User: The target is a polymerase nucleotidyl transferase domain-containing protein from Candidatus Uhrbacteria: MDRTTVNLQPIIEEYVGDLSRTIAIDGIFLFGSYARGDVRKDSDVDLIVLSEDFSDMNFIERMILLSRARGKGMLEFPADIIGYTPEEFADIEKDSVIMRQAKKEGRFVWKRNNNGA

The starting antibody Fv is: VH: DVQLQESGPSLVKPSQTLSLTCSVTGDSKRKYPISWIRKFPGNRLEYMGFVYLDGSIDYNPSLKSRISITRDTSKNQYYLDLNSVTTEDTATYYCANLLFGYWGQGTLVTVSA VL: DIVLTQSPATLSVTPGNSVSLSCRASQSVDIFLHWYQQKSHESPRLLIKYASLLASGIPSRFSGSGSGTDFTLSINSVETEDFGMYFCQQDYTDPLTFGGGTKLEIK

Computed backbone of the complex, before any changes:
């Protein structure tokens, strides 16, 4: 009962903190059932993590890094986490109907401060 | 085209502090977590410490009483101080980004009376 | 600390033949095991990430396998430039540790 009503923001900020120890995070984009407000007990948290540092990593390497960085709060949720560079994300809807829908329904839940650092 | 370069003295006397600098050049847009690693005569490698992107630091517990790692993000430089050295600290010292496999050329430091 | 035991300590091979180098961890490191090459008077060179992922710019004759405690680096058709030291390294558990190395030398 608690998971379907939990505020994700502190958990996402903890995850950004954990990731930011090794890569520079540009943003976190939430989509899927949590973004639509259609959360059930077994719903996955669907996240896209944006980082320019992914440009030097293949998708398997990104998946490993993103999975490893999950802390206790994040591990309490089934989650699908995908890594893109900002450029890849900007271009992804050209060839993916699924990602076009995801970008339409989702929202940024964390973004790097435009004042730097 | 990231380059790492260690610098500092090649000879240090026992009981003194060994101080080294790692300079990172070739990509001013990105910052990297940096590790210090040393290689002893006999080819044994030892992790010494790690500076995360957020500035937090992790030390090898075996060195924790003697080691200090700091950084200057404006100069893109990282500093290693190892206190109270003995001849057993003679090694080639490297700075590295282990995530991407960037290593400096290494600098040999000999501790000798 | 996790101890990484590499075997054999020295491996002699004729160029053109294939070899396998072993790294055994004292407890599971999952896939968080990496391989480096170091030639005389050079810095270590990352070969394999996460047990099996070939690092950028590394020839395809290198490959890695394993998970948990037993890992293998394979070199298909060894070339003269491949002679040198090979180290495994884990980053599953702090502190990070390296294996003792395998020296690959010409037979």
């Amino acid at each position: 009962m608690d998971r379907t009503t939990v505020n994700l923001q502190p958990i996402i900020e903890e995850y950004v903190g954990d990731l930011s120890r090794t890569i520079a995070i540009d943003g976190i984009f939430l989509f899927g059932s949590y973004a639509r407000g259609d959360v059930r007990k077994d719903s996955d948290v669907d996240l896209i993590v944006l980082s320019e540092d992914f440009s030097d990593m293949n998708f398997i390497e990104r998946m490993i890094l993103l999975s490893r960085a999950r802390g206790k709060g994040m591990l309490e949720f089934p989650a699908d986490i995908i890594g893109y560079t900002p450029e890849e994300f900007a271009d992804i809807e050209k060839d993916s109907v699924i990602m076009r829908q995801a970008k339409k329904e989702g929202r940024f839940v964390w973004k790097r401060n435009n004042n730097g650092a | 085209d990231v380059q790492l370069q260690e610098s500092g003295p090649s000879l240090v006397k026992p009981s003194q502090t060994l101080s080294l600098t790692c300079s990172v050049t070739g990509d001013s847009k990105r910052k990297y977590p940096i590790s210090w690693i040393r290689k002893f005569p006999g080819n044994r490698l030892e992790y010494m410490g790690f500076v995360y992107l957020d500035g937090s630091i992790d030390y090898n517990p075996s060195l924790k009483s003697r080691i200090s790692i700091t950084r200057d993000t404006s100069k893109n430089q990282y500093y290693l101080d190892l206190n109270s050295v003995t001849t057993e600290d003679t090694a080639t010292y490297y700075c590295a980004n282990l995530l991407f496999g960037y290593w400096g050329q290494g600098t040999l430091v000999t501790v000798s009376a | 600390d996790i101890v990484l035991t590499q075997s054999p300590a020295t491996l002699s091979v004729t160029p053109g033949n294939s070899v396998s180098l072993s790294c055994r961890a004292s407890q599971s490191v999952d896939i968080f095991l990496h391989w480096y090459q170091q030639k005389s008077h050079e810095s270590p060179r990352l070969l394999i990430k996460y047990a099996s992922l070939l690092a950028s710019g590394i020839p395809s004759r290198f490959s890695g396998s394993g998970s948990g405690t037993d890992f293998t680096l394979s070199i298909n058709s060894v070339e003269t430039e491949d002679f040198g030291m090979y180290f495994c390294q884990q980053d599953y558990t702090d502190p990070l540790t390296f294996g003792g190395g395998t020296k690959l030398e010409i037979k």

Where do they meet?

Model: The heavy chain (HC) covers target S20 to I23, plus D53, D56, M57 and L65. The light chain (LC) faces helical I60, E61, I64 and R68. Numbering is sequential along each chain, and residues without HC or LC belong to the target. All structures and binding outcomes here are computed, not measured.

User: LC Y50 rests against target I64. Would LC Y50F be worth keeping?

Model: No, predicted binding declines, and no reliable pose emerges. The mutation removes only a hydroxyl, whose value the I64 contact doesn't explain.

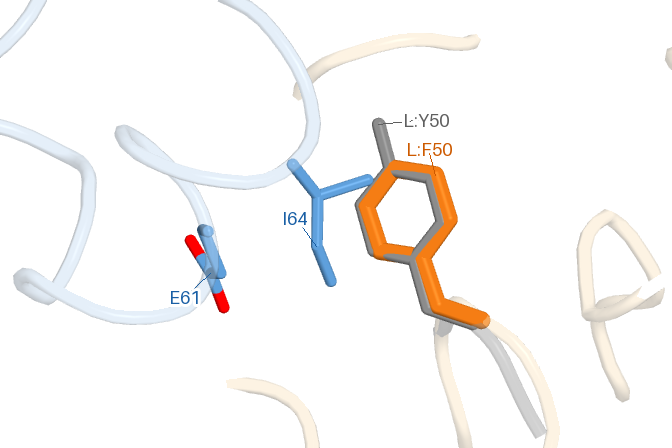
LC Y50F near target E61 and I64, with the old side chain gray, the new one orange and target residues blue. Dashes in these pictures mark polar contacts in a single prediction; the description keeps to bonds found in a majority of the models.

User: HC L53 lies along S20 to I23, with a backbone-to-backbone hydrogen bond to R21. Is HC L53F likely to make the binder stickier?

Model: No, likely far less sticky. The binder has no dependable placement, perhaps because a rigid ring crowds a spot where the backbones meet.

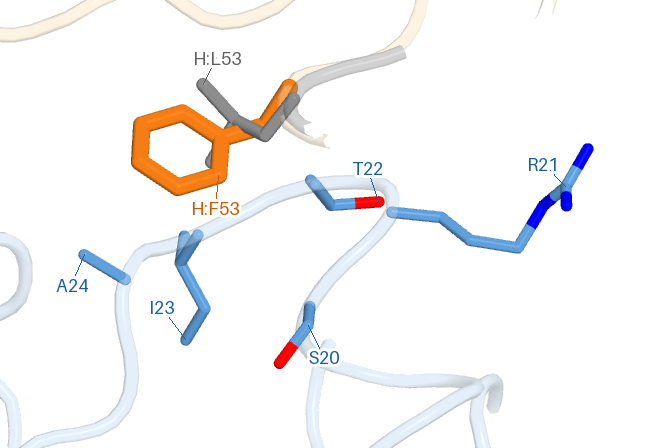
HC L53F beside target S20 to A24.

User: LC F32 leans on R68. What happens to binding with LC F32Y?

Model: It likely stays put, so the start remains the baseline. Tyrosine also leans on R68, suggesting that the ring does the work.

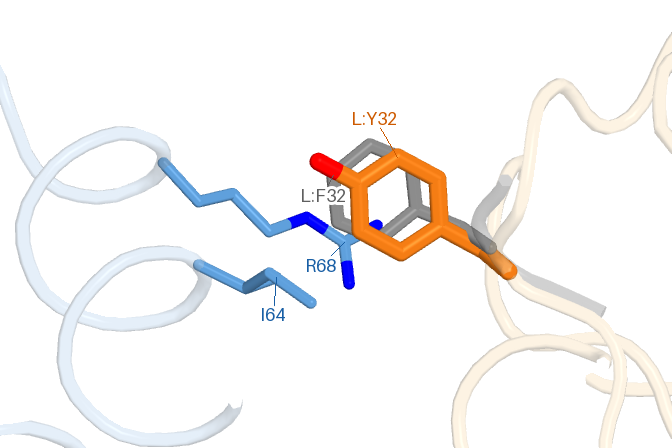
LC F32Y with target I64 and R68.

User: The next candidate is HC Y52D + HC L99H + LC I31L + LC D91W. In order, the old residues touch R21, M57 and L65, I64, and R68, the last through a salt bridge and a backbone hydrogen bond. What is the expected outcome?

Model: Probably greatly diminished binding, with no trustworthy pose. Losing the charge paired with R68 or putting polar histidine against hydrophobic residues could hurt, but no mutation can be singled out.

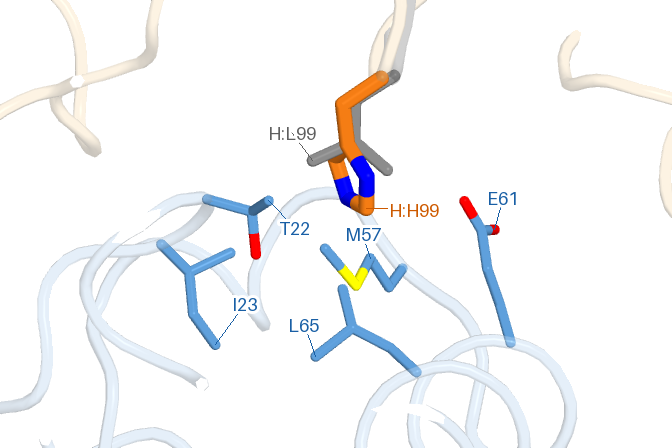
HC L99H, laid onto the earlier pose, near target M57, E61 and L65.

User: Is HC K31G + HC P33A + HC L53A + HC F100R affinity-enhancing or affinity-reducing? HC K31 has no steady partner, HC P33 touches T22, HC L53 spans S20 to I23, and HC F100 meets D56 and M57.

Model: It is expected to be strongly reducing. The new contacts are uncertain. The two alanines may strip away packing around T22, though the four effects can't be separated.

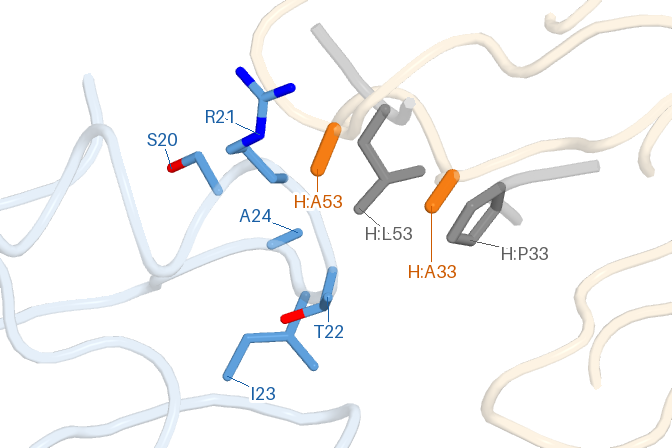
HC L53A + HC P33A beside target S20 to A24.

User: LC I31 sits against I64. Does LC I31W enhance binding?

Model: No, it sharply reduces predicted binding, and the complex doesn't settle into a clear arrangement. Tryptophan is plausibly too bulky for this contact between two aliphatic side chains.

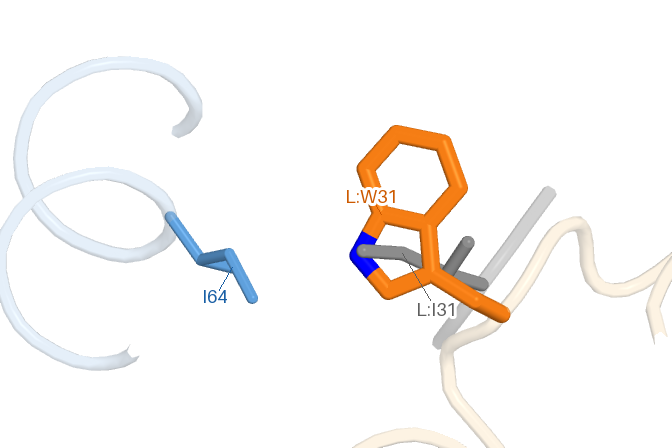
LC I31W next to target I64.

User: HC P33 touches T22. Would HC P33V be worth adopting?

Model: Yes, modelled binding improves, and this becomes the baseline. Valine keeps the T22 contact, and HC Y52 now reaches T22 too. Replacing proline's constrained ring with a small branched side chain may let both fit around the threonine.

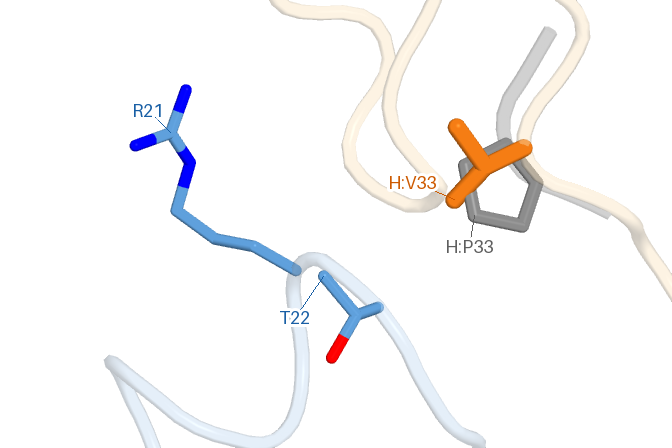
HC P33V with target R21 and T22.

User: Is LC F32S, replacing the ring against R68, likely to make the binder stickier?

Model: No, likely much less sticky, with no convincing pose. Since tyrosine is tolerated, serine probably lacks the broad face that arginine can lie against.

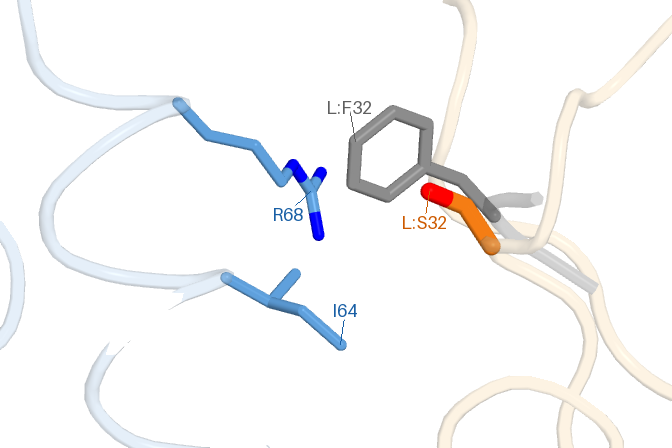
LC F32S near target I64 and R68.

User: HC F100 contacts D56 and M57. What happens with HC F100N?

Model: Binding likely stays level, and the baseline stands. Asparagine only grazes D56, so the ring's packing seems dispensable.

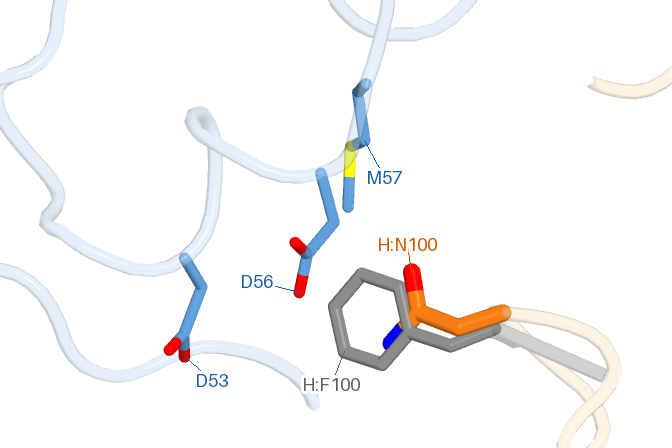
HC F100N with target D53, D56 and M57.

User: LC D94 makes no lasting target contact. What is expected of LC D94E?

Model: Probably unchanged binding, so it isn't adopted. Glutamate keeps the charge and likewise finds no steady partner.

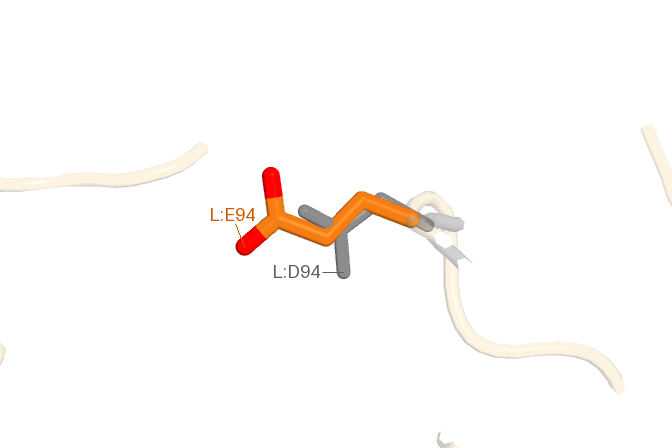
LC D94E, with no target residue close enough to draw.

User: Consider HC L53P + HC L99F + HC F100L + LC F32N. The old residues meet R21 to I23, M57 and L65, D56 and M57, and R68, respectively. Enhancing or reducing?

Model: Affinity is expected to fall steeply, and no pose is reliable. Proline might distort the backbone that bonds to R21, and asparagine removes the ring beside R68, but the blame can't be assigned.

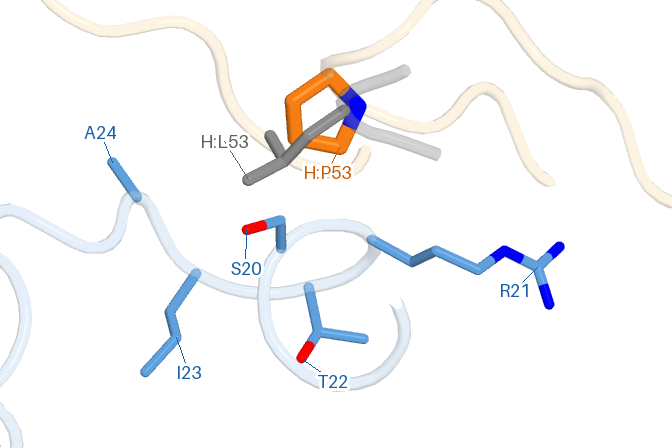
HC L53P, superimposed on the earlier pose, beside target S20 to A24.

User: Does HC V33I + HC L53T + LC Y50R + LC Y92L enhance binding? The first two sites cover T22 and R21 to I23, LC Y50 meets I64, and LC Y92 just brushes R68.

Model: No, computed binding is far weaker, with the placement unresolved. Possible causes include altered packing around T22 and a new charge beside hydrophobic I64.

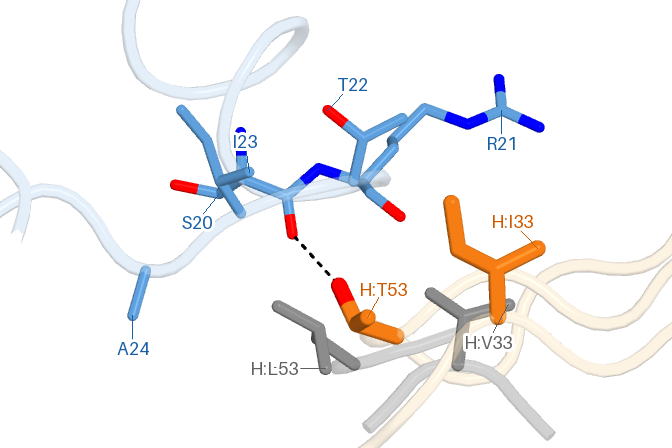
HC L53T + HC V33I near target S20 to A24.

User: LC F32 still rests on R68. Would LC F32Y be worth keeping now that the baseline has HC P33V?

Model: Not especially; predicted binding again barely changes. The R68 contact persists, and the hydroxyl apparently adds little.

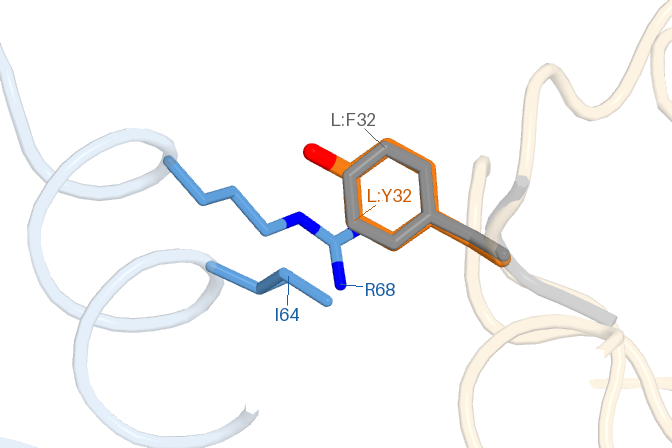
LC F32Y beside target I64 and R68.

User: HC R30 forms salt bridges with target D53 and D56, HC Y52 touches R21 and T22, HC S56 hydrogen-bonds to R21, and LC L53 meets I60 and E61. Is HC R30N + HC Y52W + HC S56Y + LC L53Y likely to be stickier?

Model: No, likely far less sticky, without a credible pose. Asparagine can't form those salt bridges, and three larger aromatics may crowd the interface, though their separate effects are unknown.

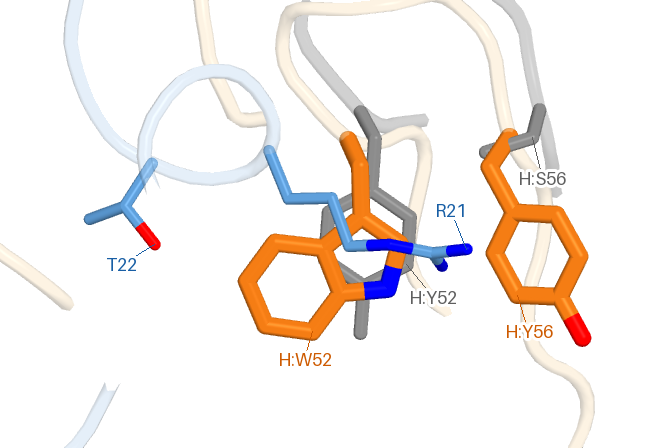
HC Y52W + HC S56Y with target R21 and T22.

User: What happens with HC F100N + LC D94E + LC P95V + LC L96I? HC F100 contacts D56 and M57, while the three LC residues have no steady target contact.

Model: Binding likely goes up, and all four mutations enter the baseline. HC N100 only skims D56 and M57, and the mutated LC residues still lack steady partners. Nearby, however, HC Y102 gains a hydrogen bond to D56, and LC Y92 gains a backbone hydrogen bond to R68. Both CDR3 loops may have shifted. HC F100N and LC D94E each look neutral alone, which points to LC P95V, LC L96I or a combined effect.

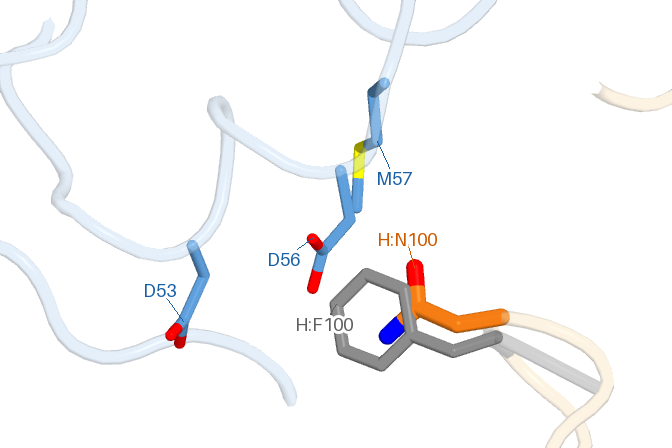
HC F100N near target D53, D56 and M57.

User: What is the expected outcome of HC V33L + HC L53F + LC F32L + LC L53F? These sites touch T22, R21 to I23, R68, and I60 and E61, respectively.

Model: Probably greatly diminished binding, so the baseline holds. No clear pose emerges. HC L53F, already unfavorable alone, could account for this, though the others may contribute.

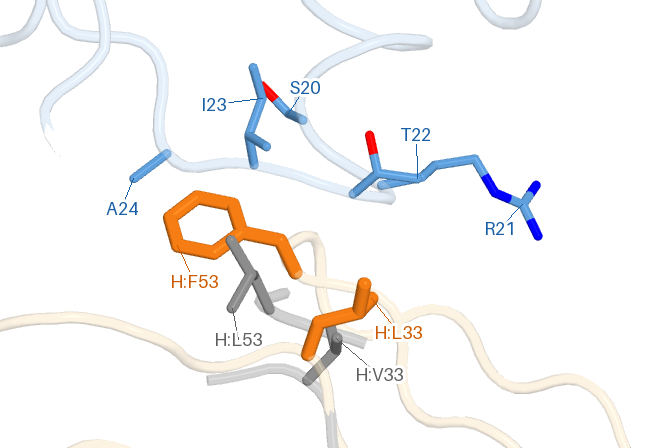
HC L53F + HC V33L beside target S20 to A24.

User: Which design comes out best overall?

Model: The one carrying HC P33V + HC F100N + LC D94E + LC P95V + LC L96I: VH: DVQLQESGPSLVKPSQTLSLTCSVTGDSKRKYVISWIRKFPGNRLEYMGFVYLDGSIDYNPSLKSRISITRDTSKNQYYLDLNSVTTEDTATYYCANLLNGYWGQGTLVTVSA VL: DIVLTQSPATLSVTPGNSVSLSCRASQSVDIFLHWYQQKSHESPRLLIKYASLLASGIPSRFSGSGSGTDFTLSINSVETEDFGMYFCQQDYTEVITFGGGTKLEIK

It is predicted to bind far better than the start, with moderate confidence in the modelled interface.

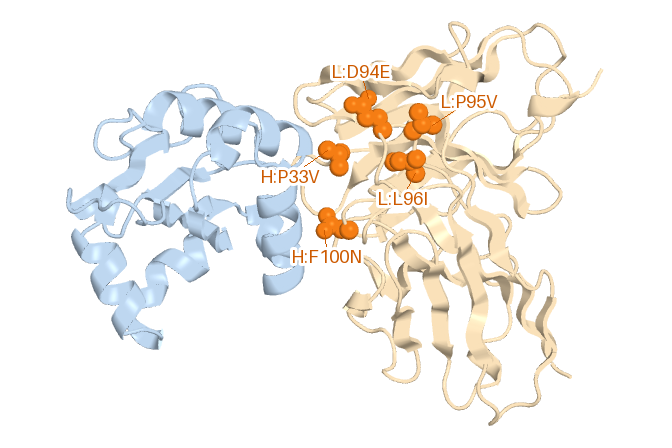
The final complex, with the target pale blue, the binder pale orange and side chains that differ from the start as orange spheres.

User: What does this target want from a binder?

Model: The predictions favor closely sized hydrophobic contacts flanked by paired charges. Around target R21 to I23, that means valine over proline at HC 33, leucine at HC 53 with its backbone hydrogen bond, and HC Y52 alongside. Across target M57 to R68, the favored design retains aliphatic HC L99, LC I31 and LC L53, tyrosine at LC 50, and an aromatic ring at LC 32, where phenylalanine and tyrosine both serve.

Its salt bridges join HC R30 to D53 and D56, HC D54 to R21, LC K49 to E61, and LC D91 to R68, though none is tested alone. HC S56, HC Y102 and LC Y92 add hydrogen bonds. HC 100 needs no ring, and loop positions just outside the interface may be worth varying.

The predictions argue against phenylalanine at HC 53, tryptophan at LC 31, serine at LC 32, removing the hydroxyl of LC Y50, and replacing several contact residues at once.